User: A phenylalanine at the start of a helix, near a cluster of aspartates, marks the site on this target, a response regulator from Bacteroidota.

The target sequence is: MTIFLTDDDSDDCMLFSEALRESHSDVSLNVTTDGVKLMEMLHEMPPSPPMVLFLDLNMPRKNGFECLDEIRKSPNLKDIPIIIFSTSSNTDIIDRTYSQGANYFISKPNSFVLLKKAIEHILSFDSTQLNKKPLREKYVINVA

My starting minibinder, of 84 residues, is: HNLKGLSRPELLEVIRKELISQFYDVVRAIKKLQKEAMDGIERMGISEEDFYKTKQGKDIAAKIRVLEIRKAELFGDLAFVASQ

Folding the sequences together gives this model.
């Protein structure tokens, strides 16, 4: 399994990496810090399954909404499993990202313990769960 | 935290994990306050400069300042532990 993370915040990237290291030492992590770098990486080195992309929404240059749209419109990238990973969780954002074709939505947890649980939960998905288009009622993953 | 019977490497790892957890919590708290400020600016339809002149804006800025100090302290503690 290879995890991709795109987030412009260096603290969030470091802390995600620490949470992954504590949970699964054998999982690869690839980090990009803005949407332009993400799209460049995906086109140069298309990821092989099994993989998942955790995508922040609020980023400079190219935001997460733009990345999601471009990925879903690209024939060689359109099936990448995408988890929206955002501090913003209002209904409009959730509905927009669902309609754009994201697989799941996770609000960034308020504690490090919950961050680890969120990562462990996604990594427990088999390929069917990870790649499926969930019903809207199951789109938002609540970590508690 | 003083834990009985741990080796030095084990104790340092326990301390590091605790410091990481506290650092994450502080980072999240700052982000939440920054979002509250942006939501307030949008709701009031005023400039960022004018928002921070309001009571709400001043309270948010003061809370962020305290958290930024705590964040810097935690980062220093993490660096100290890593050097041991």

How do they meet?

Model: Mostly through the binder's first helix, with help from its third. The structures and changes in binding described here are all computed, not measured.

User: The first round is Y24L+K31N, on the first helix. Binder Y24 lies against target L15, L115 and the stretch from P109 to F112, hydrogen-bonding to the P109 backbone. K31 forms a salt bridge with target D9. What happens?

Model: The pair is predicted to be strongly deleterious. No reliable binding arrangement emerges, perhaps because both ring packing and a charge pair are lost.

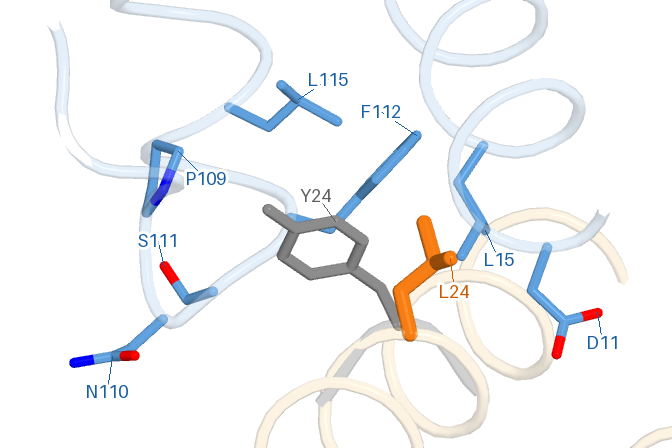
Y24L is overlaid on the earlier pose, with the old side chain gray, the new one orange, and target residues including L15, P109 and F112 blue. These views use one predicted model apiece and draw its polar contacts as dashes; the text counts only contacts that most of the models share.

User: What about Y24V+D25W? Beside that tyrosine, binder D25 only grazes target N110, S111 and F112.

Model: This is also predicted to be strongly deleterious, with no dependable placement. Valine may be too short to replace the ring, though the bulky tryptophan could contribute.

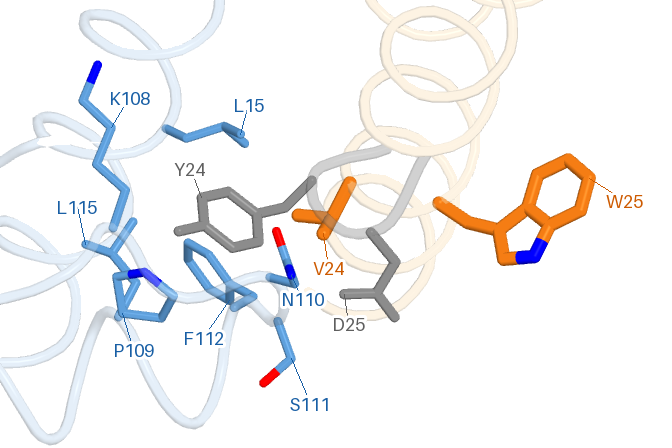
Y24V+D25W is shown with target L15, N110, S111 and F112.

User: And V27R+K31R? Binder V27 touches target D11 and L15, while K31 pairs with target D9.

Model: The predicted effect is neutral. R27 bridges to target D12 and still touches L15, but R31 leaves D9, and binder Y24 loses its hold on target P109. Gains and losses may cancel.

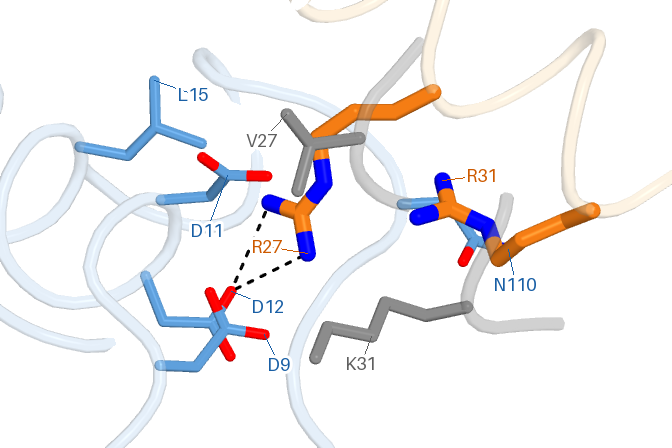
V27R+K31R appears with target D9, D11, D12 and L15.

User: R16K+Y24F changes the arginine paired with target E18 and removes the hydroxyl from the tyrosine bonded to target P109. How does it fare?

Model: It is predicted to be neutral. K16 keeps the salt bridge, and F24 retains most of the packing without the hydrogen bond. That suggests the ring matters more than the hydroxyl here.

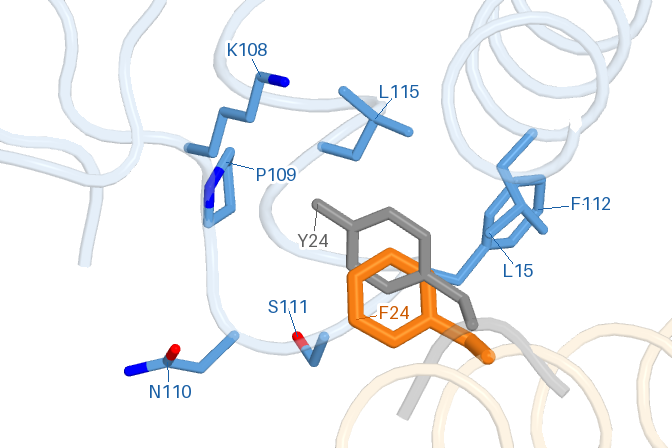
Y24F is shown among target L15, P109, F112 and L115.

User: What of Y24Q+R28L? One turn along from the tyrosine, binder R28 pairs with target D12 and rests against K108 and N110.

Model: Together they are predicted to be deleterious, so the start remains the current lead. The binder's placement is uncertain, but polar glutamine plausibly suits the tyrosine's greasy surroundings poorly.

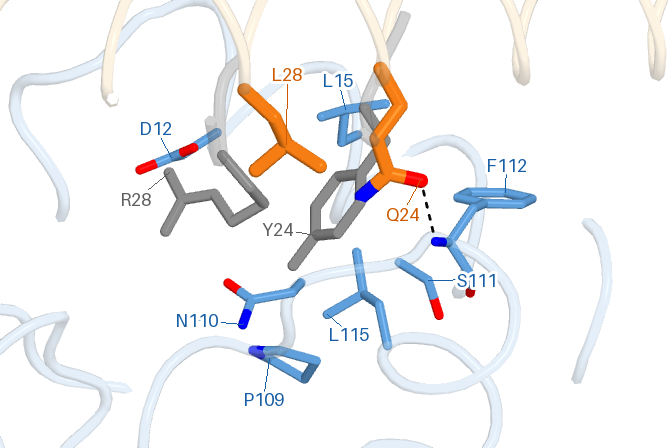
Y24Q+R28L is drawn with target D12, L15, N110 and F112.

User: And S21R, where the binder's serine touches target F112?

Model: That edit is predicted to be neutral. The arginine only brushes F112, apparently adding nothing useful.

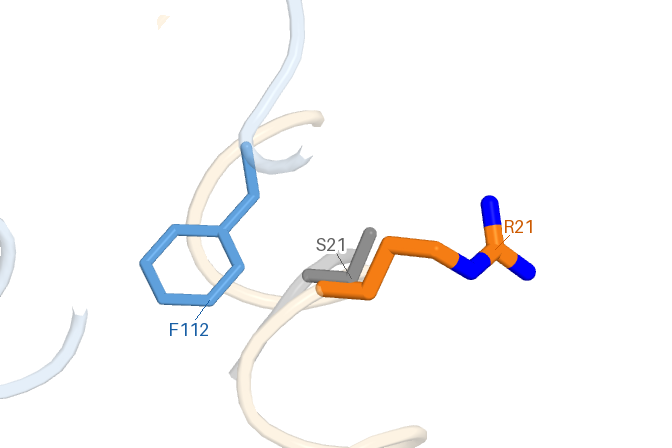
S21R appears beside target F112.

User: How about K32N? Binder K32 has no consistent contact with the target.

Model: It is predicted to be strongly beneficial, and the variant becomes the current lead. N32 hydrogen-bonds to target N110, and binder D25 to the backbone of target F112. A short, uncharged amide may let the helix settle against this loop.

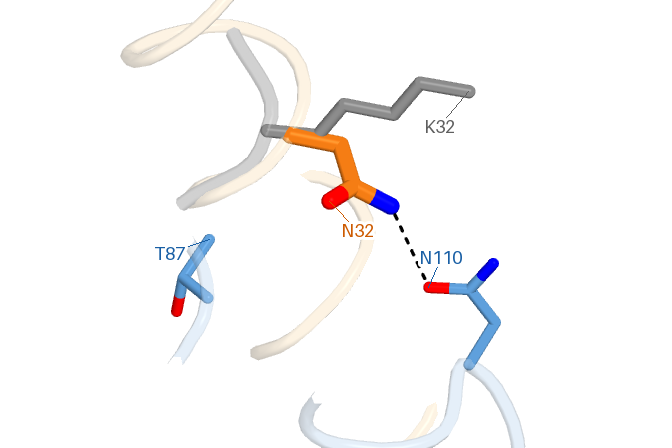
K32N is shown with target T87 and N110.

User: On that background comes F23L+K31Q. Binder F23 contacts target D11, M14 and L15, and K31 still pairs with target D9. What follows?

Model: The combination is predicted to be beneficial, and both edits carry forward. L23 touches target L15, while Q31 hydrogen-bonds to target D9 and D12. Binder F75, on the third helix, now meets target D11 and M14, perhaps using the vacated space. Binder R28 gains a bond to the target's P109 backbone as D25 loses its backbone bond. Neither edit can be credited alone.

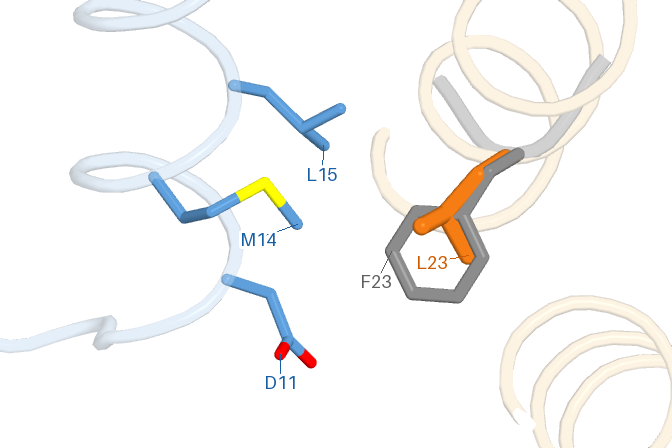
F23L is drawn with target D11, M14 and L15.

User: What does Y24R+R28M do? Both old residues bond to the target's P109 backbone, with Y24 against target L15 and F112 and R28 paired with target D12.

Model: It is predicted to be strongly deleterious, yielding no trustworthy complex. Placing a charge among the tyrosine's hydrophobic neighbours is a likely cost.

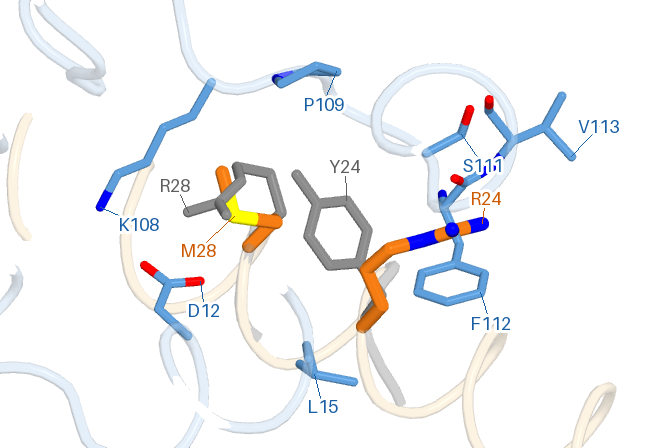
Y24R+R28M is overlaid on the earlier pose, with target D12, L15, P109 and F112.

User: And Y24F+Q31L, replacing residues that hydrogen-bond to target P109 and to target D9 and D12, respectively?

Model: The prediction is strongly deleterious. F24 keeps the packing and L31 touches D9, but neither makes those bonds. Since Y24F is tolerated alongside R16K, suspicion falls on leucine amid the aspartates, though this round does not isolate it.

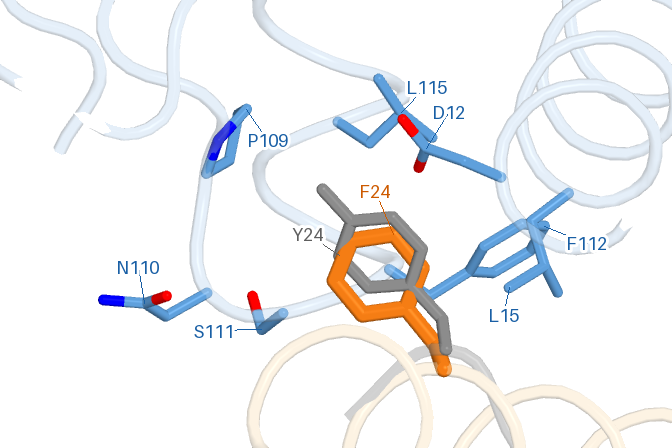
Y24F appears with target L15, P109, F112 and L115.

User: What about R28I alone? The arginine has its salt bridge to target D12, its bond to P109, and contacts with K108 and N110.

Model: This is predicted to be neutral and is not kept. Isoleucine still lies against K108 and N110. Relief from repulsion by the positive K108 may offset the lost polar bonds.

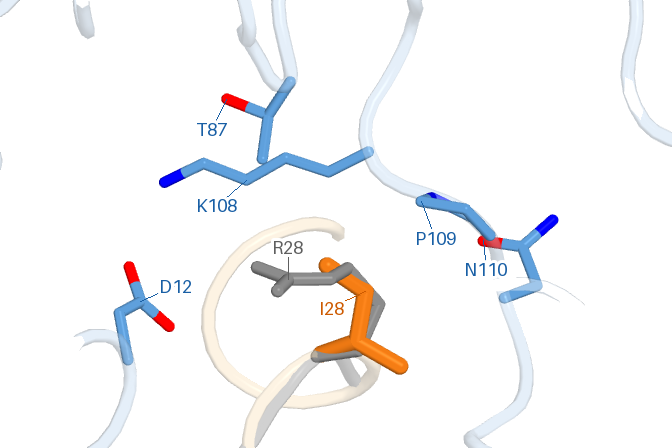
R28I is shown with target D12, K108, P109 and N110.

User: In L23K+N32Y, the old leucine touches target L15 and the asparagine bonds to target N110. What is the result?

Model: These edits are predicted to be deleterious. K23 pairs with target D11 and touches M14, while Y32 reaches target T87 and bonds to the K108 backbone. However, binder F75 loses target D11 and M14. The new contacts seemingly fail to repay the lost packing and N110 bond.

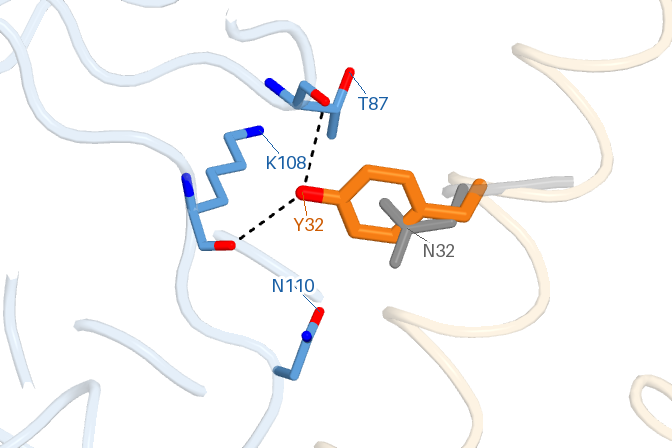
N32Y is drawn with target T87, K108 and N110.

User: And V27R+R28Q? Binder V27 sits against target D11 and L15, next to R28 with its bridge to target D12.

Model: A strongly deleterious effect is predicted. R27 takes over D12 and keeps L15, but Q28 makes no lasting contact. Binder Q31 loses its aspartate bonds, and L23 loses its packing. As V27R and a replacement of R28 each appear in neutral rounds, disruption around Q31 may be the main cost.

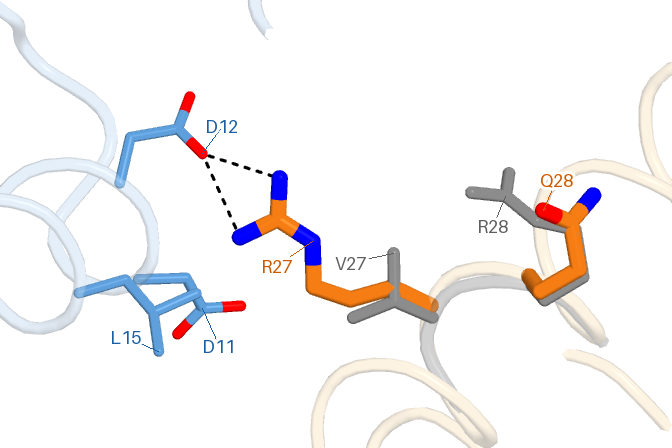
V27R+R28Q is shown with target D11, D12 and L15, the old binder overlaid on the new pose.

User: Y24W enlarges the ring lying among target L15, P109, F112 and L115. How does that go?

Model: It is predicted to be deleterious. W24 keeps most of the packing and bonds to the target backbone at P109 and S111, but binder R28 loses its own P109 bond. The larger ring may disturb the fit along the loop.

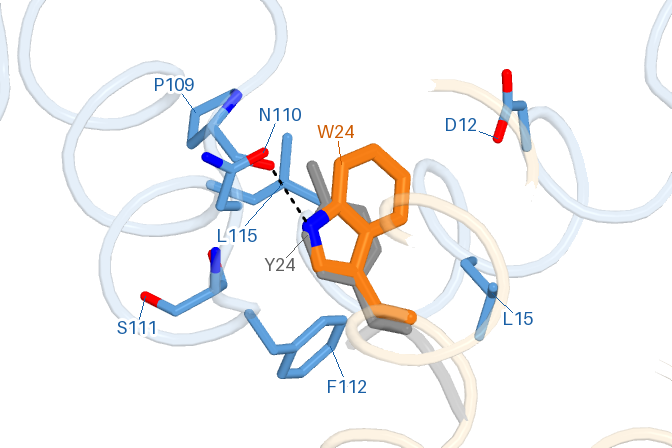
W24, from the edit Y24W, appears with target L15, P109, S111 and F112.

User: And Y24M, among those same neighbours?

Model: Methionine is predicted to be deleterious too. It reaches target L15, S111, F112 and L115 but not P109. A flexible chain probably fills this space less well than a flat ring.

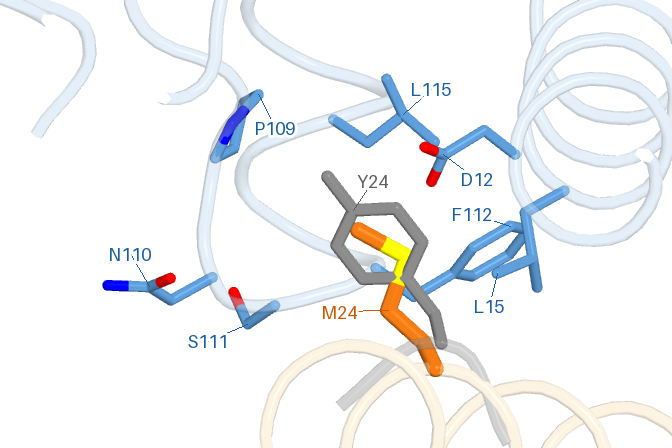
Y24M is drawn with target L15, P109, F112 and L115.

User: What about S21L+K35Q? Binder S21 touches target F112, and K35 touches target S88.

Model: The pair is predicted to be beneficial and joins the current lead. L21 rests on F112, Q35 hydrogen-bonds to target N58 while contacting T87 and S88, and binder I20 gains target L15. Better hydrophobic cover, the new bond, or both could be responsible.

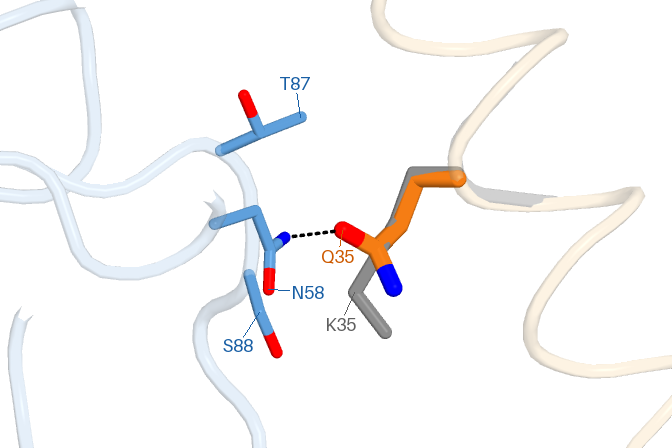
K35Q is shown with target N58, T87 and S88.

User: How does I20M compare? The isoleucine now contacts target L15, E18 and F112.

Model: It is predicted to be deleterious. M20 keeps E18 and F112 but loses L15, although binder R16 gains a salt bridge to target E22. Isoleucine's branched shape seems to fit better.

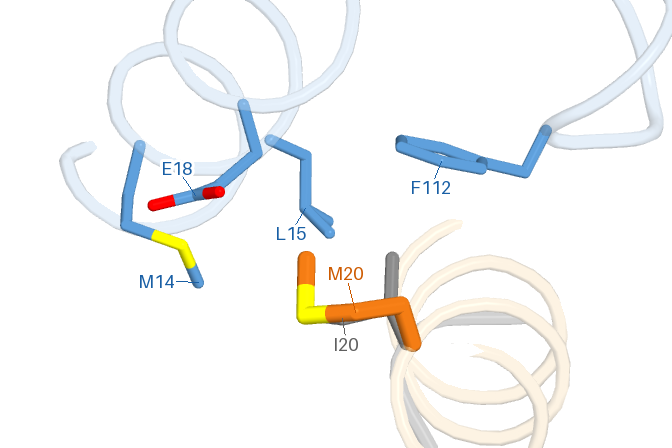
I20M appears with target L15, E18 and F112.

User: And R16Y? Binder R16 pairs with target E18 but sits near the target's positive R21.

Model: The change is predicted to be neutral, leaving the current lead in place. Y16 lies against E18 and hydrogen-bonds to it, perhaps trading the salt bridge for less repulsion.

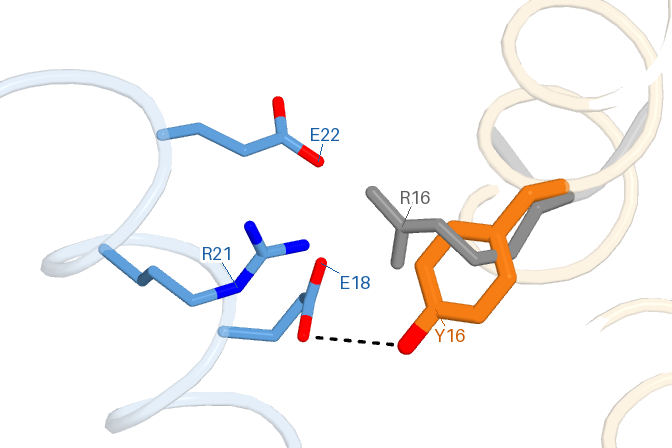
R16Y is drawn with target E18, R21 and E22.

User: Which design comes out best overall?

Model: The one carrying S21L+F23L+K31Q+K32N+K35Q. It is predicted to bind far better than the start, and its interface is modelled with confidence.

Its sequence is: HNLKGLSRPELLEVIRKELILQLYDVVRAIQNLQQEAMDGIERMGISEEDFYKTKQGKDIAAKIRVLEIRKAELFGDLAFVASQ

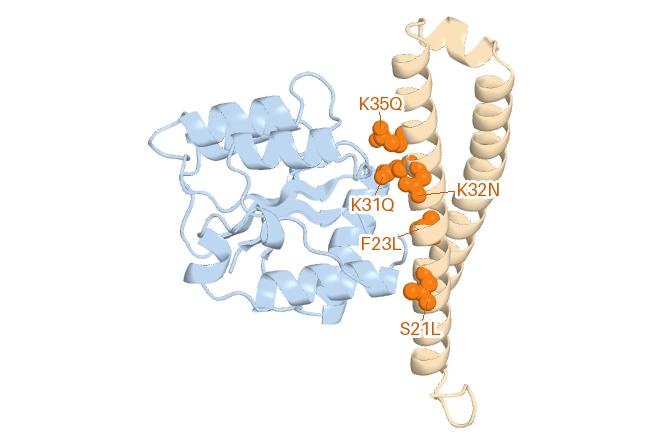
The whole final complex has the target pale blue, the binder pale orange, and side chains that differ from the start as orange spheres.

User: So what does this target want from a binder?

Model: The predictions favor tyrosine at binder position 24, set among target L15, P109, F112 and L115, with phenylalanine tolerated in one background. Around it they favor hydrophobic side chains: the binder's I20, L21, L23, V27 and F75.

Farther along the first helix they favor amides, with Q31 facing target D9 and D12 and Q35 facing target N58, though each arrives with a partner edit. Asparagine at 32 gives the clearest single gain, yet its bond to target N110 is not evident in the final model, so contacts explain it only partly.

Binder R16, R28 and K71 pair with target acids, but 16 accepts tyrosine and 28 isoleucine. The predictions argue against non-aromatic residues or tryptophan at 24, methionine at 20, and combinations that cost Q31 its hydrogen bonds or F75 its packing.